# Side-chain swaps in a minibinder against a Sinirhodobacter populi Hpt domain

The helical site considered here, on the Hpt domain-containing protein of Sinirhodobacter populi, mixes hydrophobic side chains with aspartates and glutamates. A binder has to cover the nonpolar surface while accommodating carboxylates that are costly to remove from water.

Target sequence: MLIDWKMVEDLHADIGTADFAEVVMLFLSEVEDVLNPITPGPLSSEELHFLKGSALNLGFVGLAGLCRDADAPDARMRRAMLQDTFVQSRNEFLARVGHYLRAVPAGEPVRSGTPPGFHLP

Starting minibinder, 91 residues: SLRASIRALLRKHGHYSSALLIMLKEMARQAARAEAAGDRAEYDEVLSRVRVLFRPHGEDGDEFERFIAELQEVVAAQAEYILAHGDPPND

Co-folded model of the target and the binder:
Amino acid sequence: MLIDWKMVEDLHADIGTADFAEVVMLFLSEVEDVLNPITPGPLSSEELHFLKGSALNLGFVGLAGLCRDADAPDARMRRAMLQDTFVQSRNEFLARVGHYLRAVPAGEPVRSGTPPGFHLP
Amino acid sequence: SLRASIRALLRKHGHYSSALLIMLKEMARQAARAEAAGDRAEYDEVLSRVRVLFRPHGEDGDEFERFIAELQEVVAAQAEYILAHGDPPND
Repeated sequence: MLIDWKMVEDLHADIGTADFAEVVMLFLSEVEDVLNPITPGPLSSEELHFLKGSALNLGFVGLAGLCRDADAPDARMRRAMLQDTFVQSRNEFLARVGHYLRAVPAGEPVRSGTPPGFHLP
Repeated sequence: SLRASIRALLRKHGHYSSALLIMLKEMARQAARAEAAGDRAEYDEVLSRVRVLFRPHGEDGDEFERFIAELQEVVAAQAEYILAHGDPPND
């Protein structure tokens, strides 16, 4: 199981669609940044804690399980396993709830200093 | 503001990300509204959801309970503000 959909549904209900969309976009961007840096190195313990906590909050239980697991001794293997599981999890996730995000222009930087027609809270 | 108070709380306890800030701020806002309205059932339910949100991030019981107590102080201050001045705009 890659996604705990009850957790995703509960989060959406708890914070509403606008905040849910923003949280999802930030989560996906932040995980992407950690897993695919310009110059990859070993994942730090702080990065693994961030990935684990964020993944569990968004119901990405498959990804979170790999963050708790220390059976990947090679740093490149650990990063590759996380990358592959993230891609699969993201694809499954967006297939179901991606329509909430399509109101946001594709490809714009999330962390731009200029808020681009931002009408969410 | 509530957002700033929640950011400070998260930084103090080492639990900071942009996504987590948004989630907790909105839950804290809901808890403050419930407290101001005297809706104990809603308050308790929102706090229960905060506990679920942080279960994956908690390290031990004592530190997490201290975090929850500090969050409740932030929520109570916001509820007192709502009672005195009305519900502020979402920040």

Each variant carried a single swap in the binder and was compared with the running best. All structures and effects on binding were computed rather than measured and, however plausible, remain predictions.

## Helix 3 against the target's Asn57 and Asp14

Leu53Asn ranked far worse than the starting design. On binder helix 3, Leu53 had rested against the target's Asn57 and hydrogen-bonded to it through the backbone. With asparagine there, the binder could not be placed reliably on the target. Asparagine offers the same backbone groups, so the likelier cause was the replacement of a nonpolar side chain with an amide that is costly to bury.

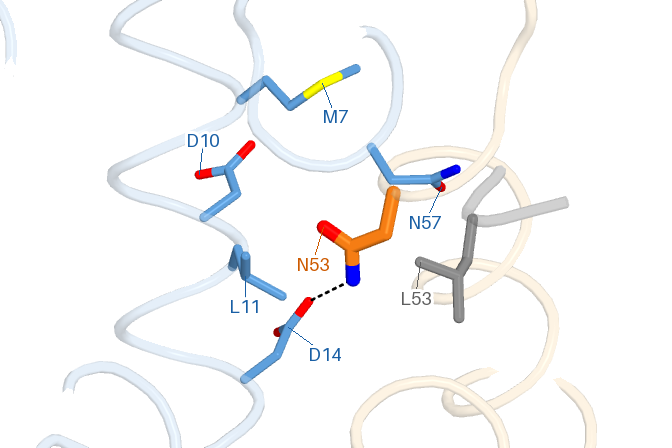
Leu53Asn near target Leu11, Asp14 and Asn57, with the old side chain in gray, the new one in orange and target residues in blue. Only one of the repeated predictions is pictured each time, with dashes for its possible hydrogen bonds; some don't hold up in repeat predictions, and the text doesn't count them.

The Arg49Tyr variant ranked worse than the start. Arg49, one turn earlier on the same binder helix, had lain against the target's Asp14 and formed a salt bridge with it. The tyrosine variant had no dependable bound model, plausibly because a neutral, rigid ring could not replace that charge pairing.

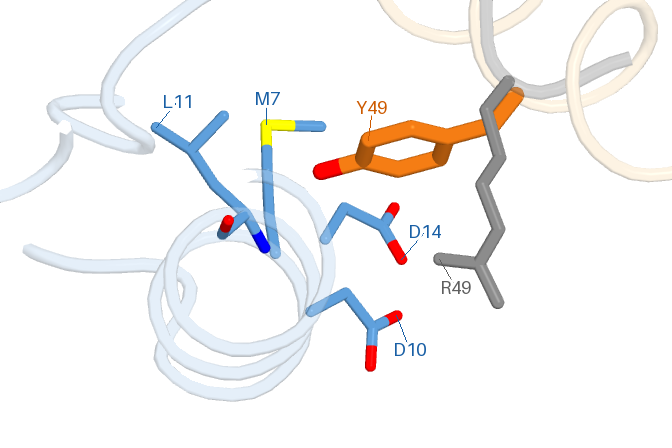
Arg49Tyr beside target Met7, Asp10, Leu11 and Asp14.

## The contact face of helix 2

Swapping Met23 for leucine (Met23Leu) gave a far worse ranking. The methionine had extended from binder helix 2 to the target's Leu11 and Val23, and no convincing complex emerged without it. Both side chains are hydrophobic, which suggested that shape mattered: shorter, branched leucine may not reach where flexible methionine did.

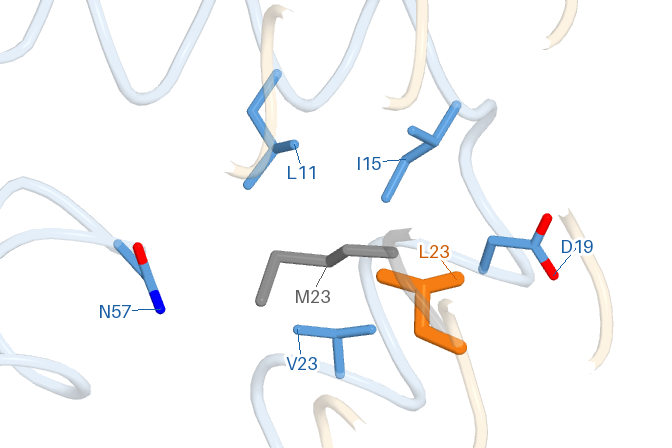
Met23Leu among target Leu11, Ile15, Val23 and Asn57.

Glu26Tyr also ranked far worse than the starting design. Binder Glu26 had touched the target's Ile15 while sitting close to the like charge of target Asp19. Tyrosine removed that charge, yet left the binding mode unresolved. The ring may have been too bulky, or the glutamate more useful than its contacts implied.

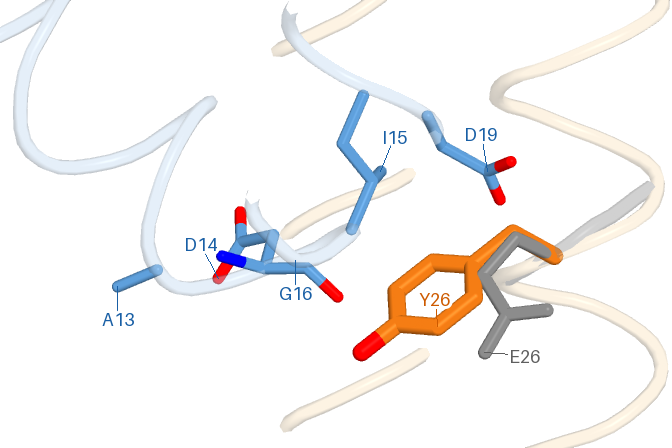
Glu26Tyr laid onto the earlier design's pose, near target Asp14, Ile15, Gly16 and Asp19.

With Ala19Met, the design ranked far better and became the running best. The alanine on binder helix 2 had only grazed the target's Val23, Leu26 and Glu30, whereas methionine settled against target Leu26, Phe27, Phe50 and Ser54. Binder Met23 also gained contact with target Ile15, while binder Ser17 lost target Phe50. The long, pliable thioether probably filled a largely hydrophobic recess that a methyl group had left open.

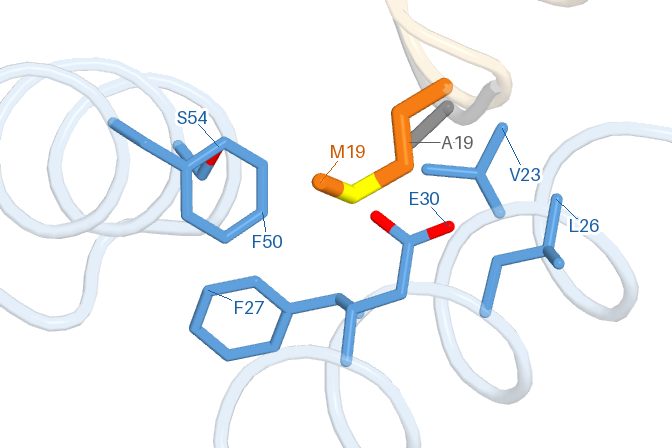
Ala19Met surrounded by target Val23, Leu26, Phe27, Glu30, Phe50 and Ser54.

Ile22Trp, made on the Met19 design, ranked far worse. Binder Ile22 had nestled against the target's Asp19, Glu22 and Val23, and the tryptophan variant could not be positioned with confidence. An indole may simply have needed more room than the closely apposed helices allowed.

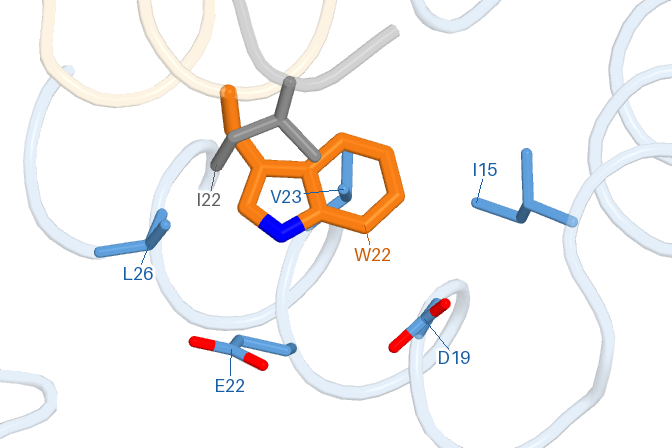
Ile22Trp opposite target Asp19, Glu22 and Val23.

Glu26Ile left the ranking about unchanged and was not retained. Isoleucine kept the contact with target Ile15 and leaned on target Asp19 without charge repulsion. Binder Ser17 and the backbone of Ser18 gained hydrogen bonds to target Glu30, and binder Met19 exchanged target Leu26 for Asn57. However, binder Ile22 lost target Asp19, and binder Met23 lost target Ile15. These gains and losses may have roughly cancelled.

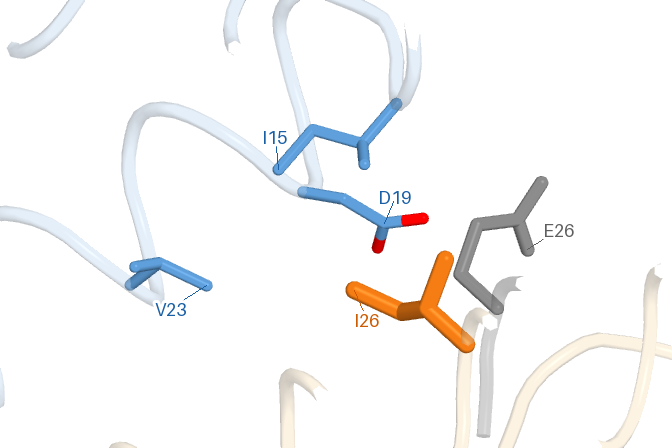
Glu26Ile with target Ile15, Asp19 and Val23.

## The rim at the start of helix 2 and the loop after helix 3

Ser18Arg ranked better and was carried forward with Met19. Serine, near the beginning of binder helix 2, had scarcely reached the target's Leu26 and Glu30, while arginine lay against that leucine. No salt bridge appeared in this variant, so the benefit may have come from the long aliphatic stem covering nonpolar surface.

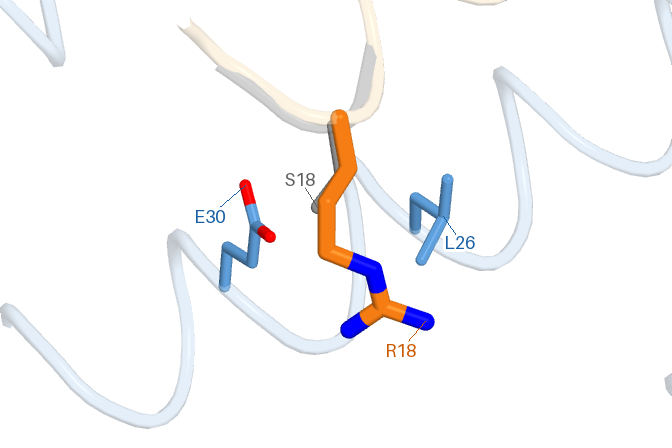
Ser18Arg next to target Leu26 and Glu30.

A better ranking followed Glu59Arg, which joined the running best. Neither residue at this binder loop position held a steady contact with the target. Elsewhere, binder Met19 gained target Asn57, binder Met27 gained target Asp14 and Ile15, and binder Pro56 lost target Gly53. Reversing the charge plausibly suited the acidic target at longer range, although no direct contact at position 59 explained the result.

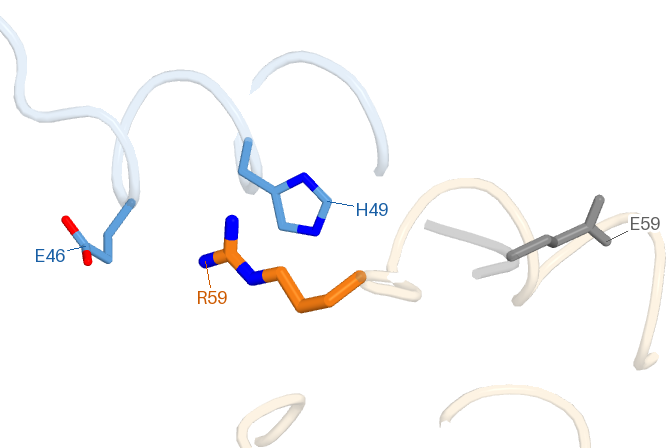
Glu59Arg near target Glu46 and His49, with the old binder laid onto the new pose.

The Gly58Leu variant ranked about level with the running best, so glycine stayed. This binder loop residue had brushed the target's His49, and leucine found no lasting partner. Binder Arg18 gained a salt bridge to target Glu22, and binder Arg59 gained hydrogen bonds to the target's His49 and Ser45 backbone. Such peripheral polar bonds compete with water, which may be why they brought no clear benefit.

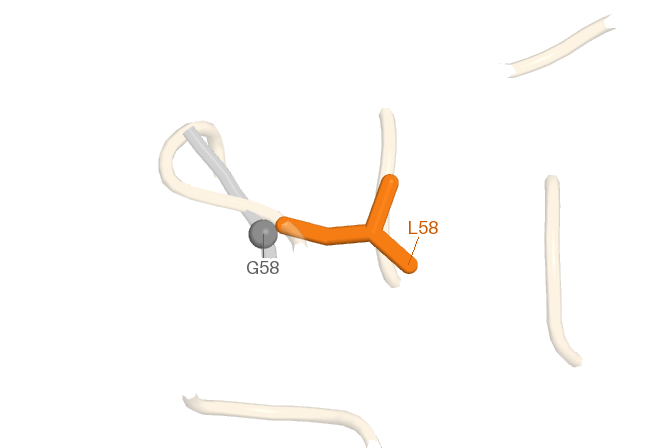
Gly58Leu, with no target residue close enough to be drawn.

Arg18Glu made little difference to the ranking, and arginine was kept. Glutamate rested on the target's Leu26 as arginine had, despite its opposite charge. Taken with the serine comparison, this suggested that binder position 18 depended more on side-chain reach than on the sign of its charge.

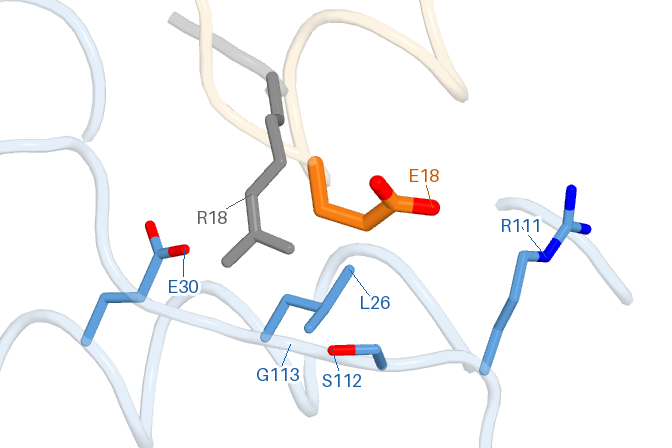
Arg18Glu with target Leu26, Glu30, Arg111, Ser112 and Gly113.

## Across the paired helices

Glu26Ile, now made on the design carrying Arg18, Met19 and Arg59, ranked far worse. Isoleucine again met the target's Ile15 and Asp19 and removed the like-charge pairing. This time binder Met19 lost target Asn57 and Leu58, and binder Met27 lost target Ile15, with no gains elsewhere. A swap that had been neutral earlier thus appeared to disturb the packing of this later design, so its effect depended on the surrounding sequence.

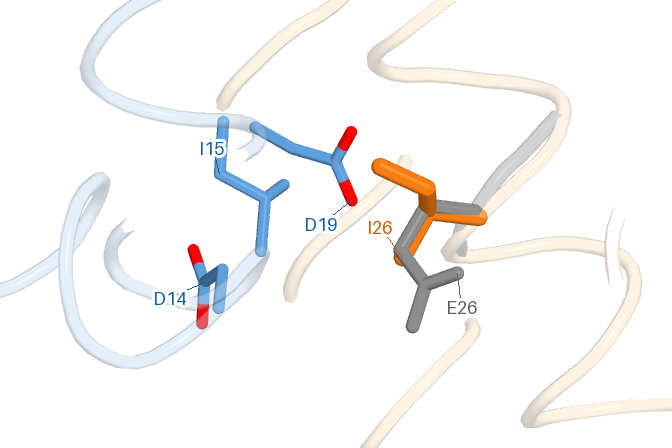
Glu26Ile beside target Asp14, Ile15 and Asp19.

The design ranked far worse with Ile22Asn. Where isoleucine had fitted against the target's Asp19, Glu22 and Val23, asparagine yielded no trustworthy bound arrangement. A polar amide was presumably a poor partner for the valine and the methylene groups of the two acids. Together with the tryptophan result, this pointed to a need for both moderate size and hydrophobicity at binder position 22.

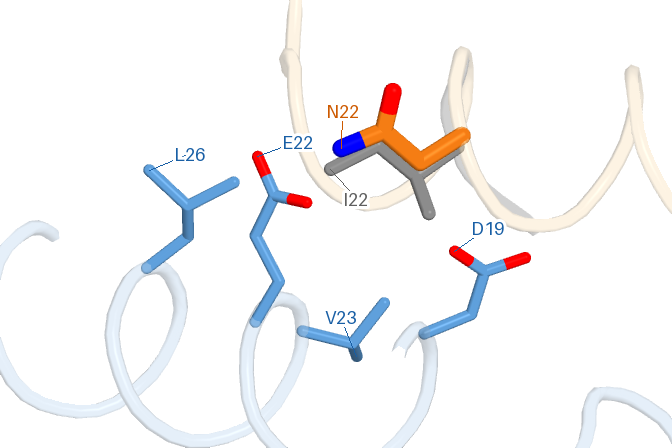
Ile22Asn laid onto the earlier design's pose, facing target Asp19, Glu22, Val23 and Leu26.

Arg49Val ranked far worse than the running best. The salt bridge and packing with target Asp14 disappeared, and the binder adopted a different pose in which Val49 touched target Val97. Neither valine nor the earlier tyrosine could supply a positive charge, consistent with arginine helping to hold the binder in register.

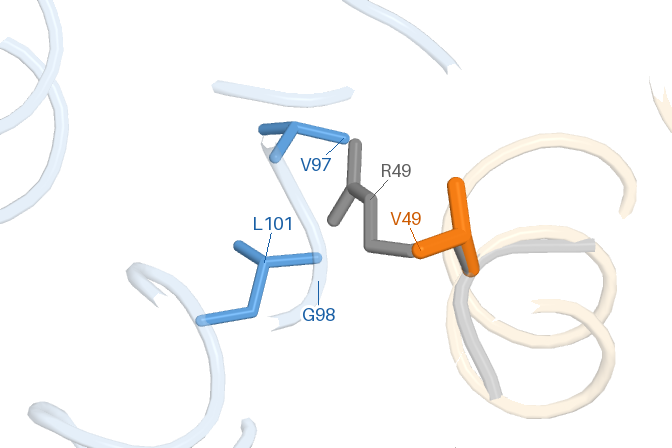
Arg49Val near target Val97, Gly98 and Leu101, with the old binder laid onto the new pose.

Leu20Ser produced a far worse ranking as well. Leu20, on binder helix 2, had only skimmed the target's Asn57, and serine made no persistent target contact. Its neighbour Met19 lost the target's Ser54, Asn57 and Leu58 and moved onto target Leu26. The leucine may therefore have acted indirectly, supporting the helix that presented Met19, a role for which small, polar serine is poorly suited.

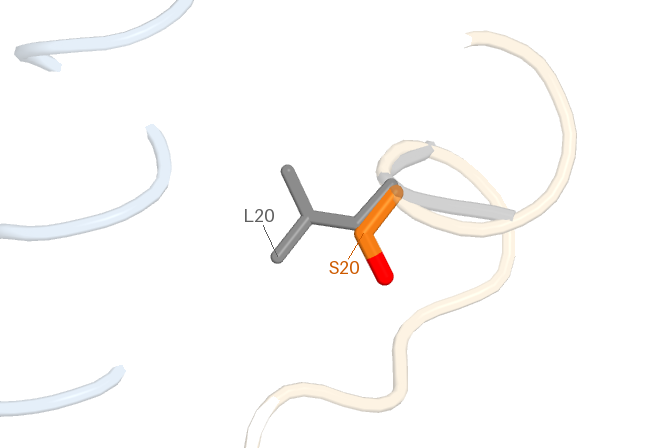
Leu20Ser with the old binder laid onto the new pose and no target residue near enough to be drawn.

## The loop beside the target's His49

Gly58Tyr ranked about the same as the running best and was not adopted. Like glycine, tyrosine made only glancing contact with the target's His49. Binder Ser17 and the Arg18 backbone gained hydrogen bonds to target Glu30, and binder Arg59 bonded to the backbone of target Ser45, while binder Met19 lost target Asn57 and Leu58. As with leucine, the added bulk seemed to be tolerated because it stayed largely outside the interface.

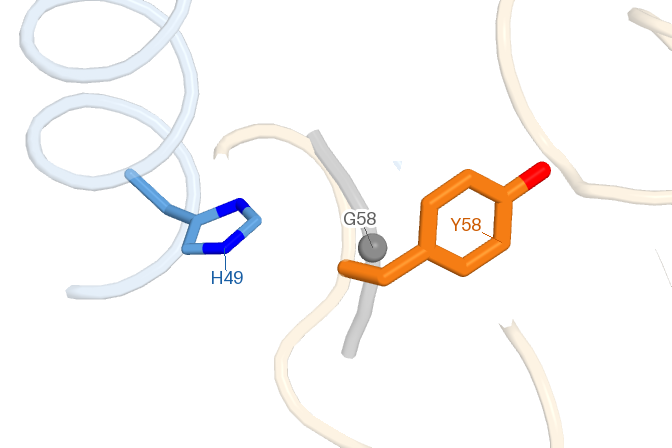
Gly58Tyr near target His49, with the old binder laid onto the new pose.

## The assembled interface

The best design overall combined Ser18Arg, Ala19Met and Glu59Arg. It ranked far better than the start, and its interface was predicted with confidence.

Final sequence: SLRASIRALLRKHGHYSRMLLIMLKEMARQAARAEAAGDRAEYDEVLSRVRVLFRPHGRDGDEFERFIAELQEVVAAQAEYILAHGDPPND

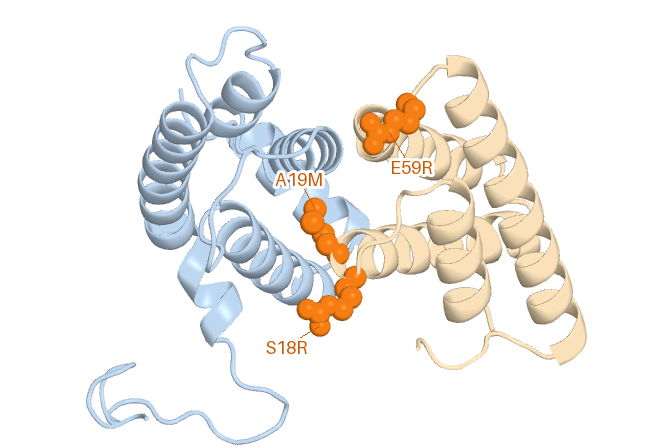
The whole final complex, with the target in pale blue, the binder in pale orange and side chains that differ from the start as orange spheres.

The predictions favored a closely fitted hydrophobic face on binder helix 2. Position 19 was best served by a long, flexible side chain, with methionine finally contacting the target's Val23, Phe27, Ser54, Asn57 and Leu58. A compact hydrophobe suited position 22, and methionine suited position 23 against target Leu11, Val23 and Asn57, with binder Leu20 as a probable support. On helix 3, the models preferred nonpolar Leu53 against target Leu11 and Asn57, and positively charged Arg49 paired with target Asp14.

At the binder's rim, the predictions favored a longer side chain of either charge at 18 and arginine over glutamate at 59, and were indifferent to the swaps tried at 58. They argued against small polar residues at 20, 22 or 53, large aromatics at 22 or 26, leucine at 23 and loss of the charge at 49. They also favored keeping binder Glu26, since neither replacement improved predicted binding despite the nearby like charge of target Asp19.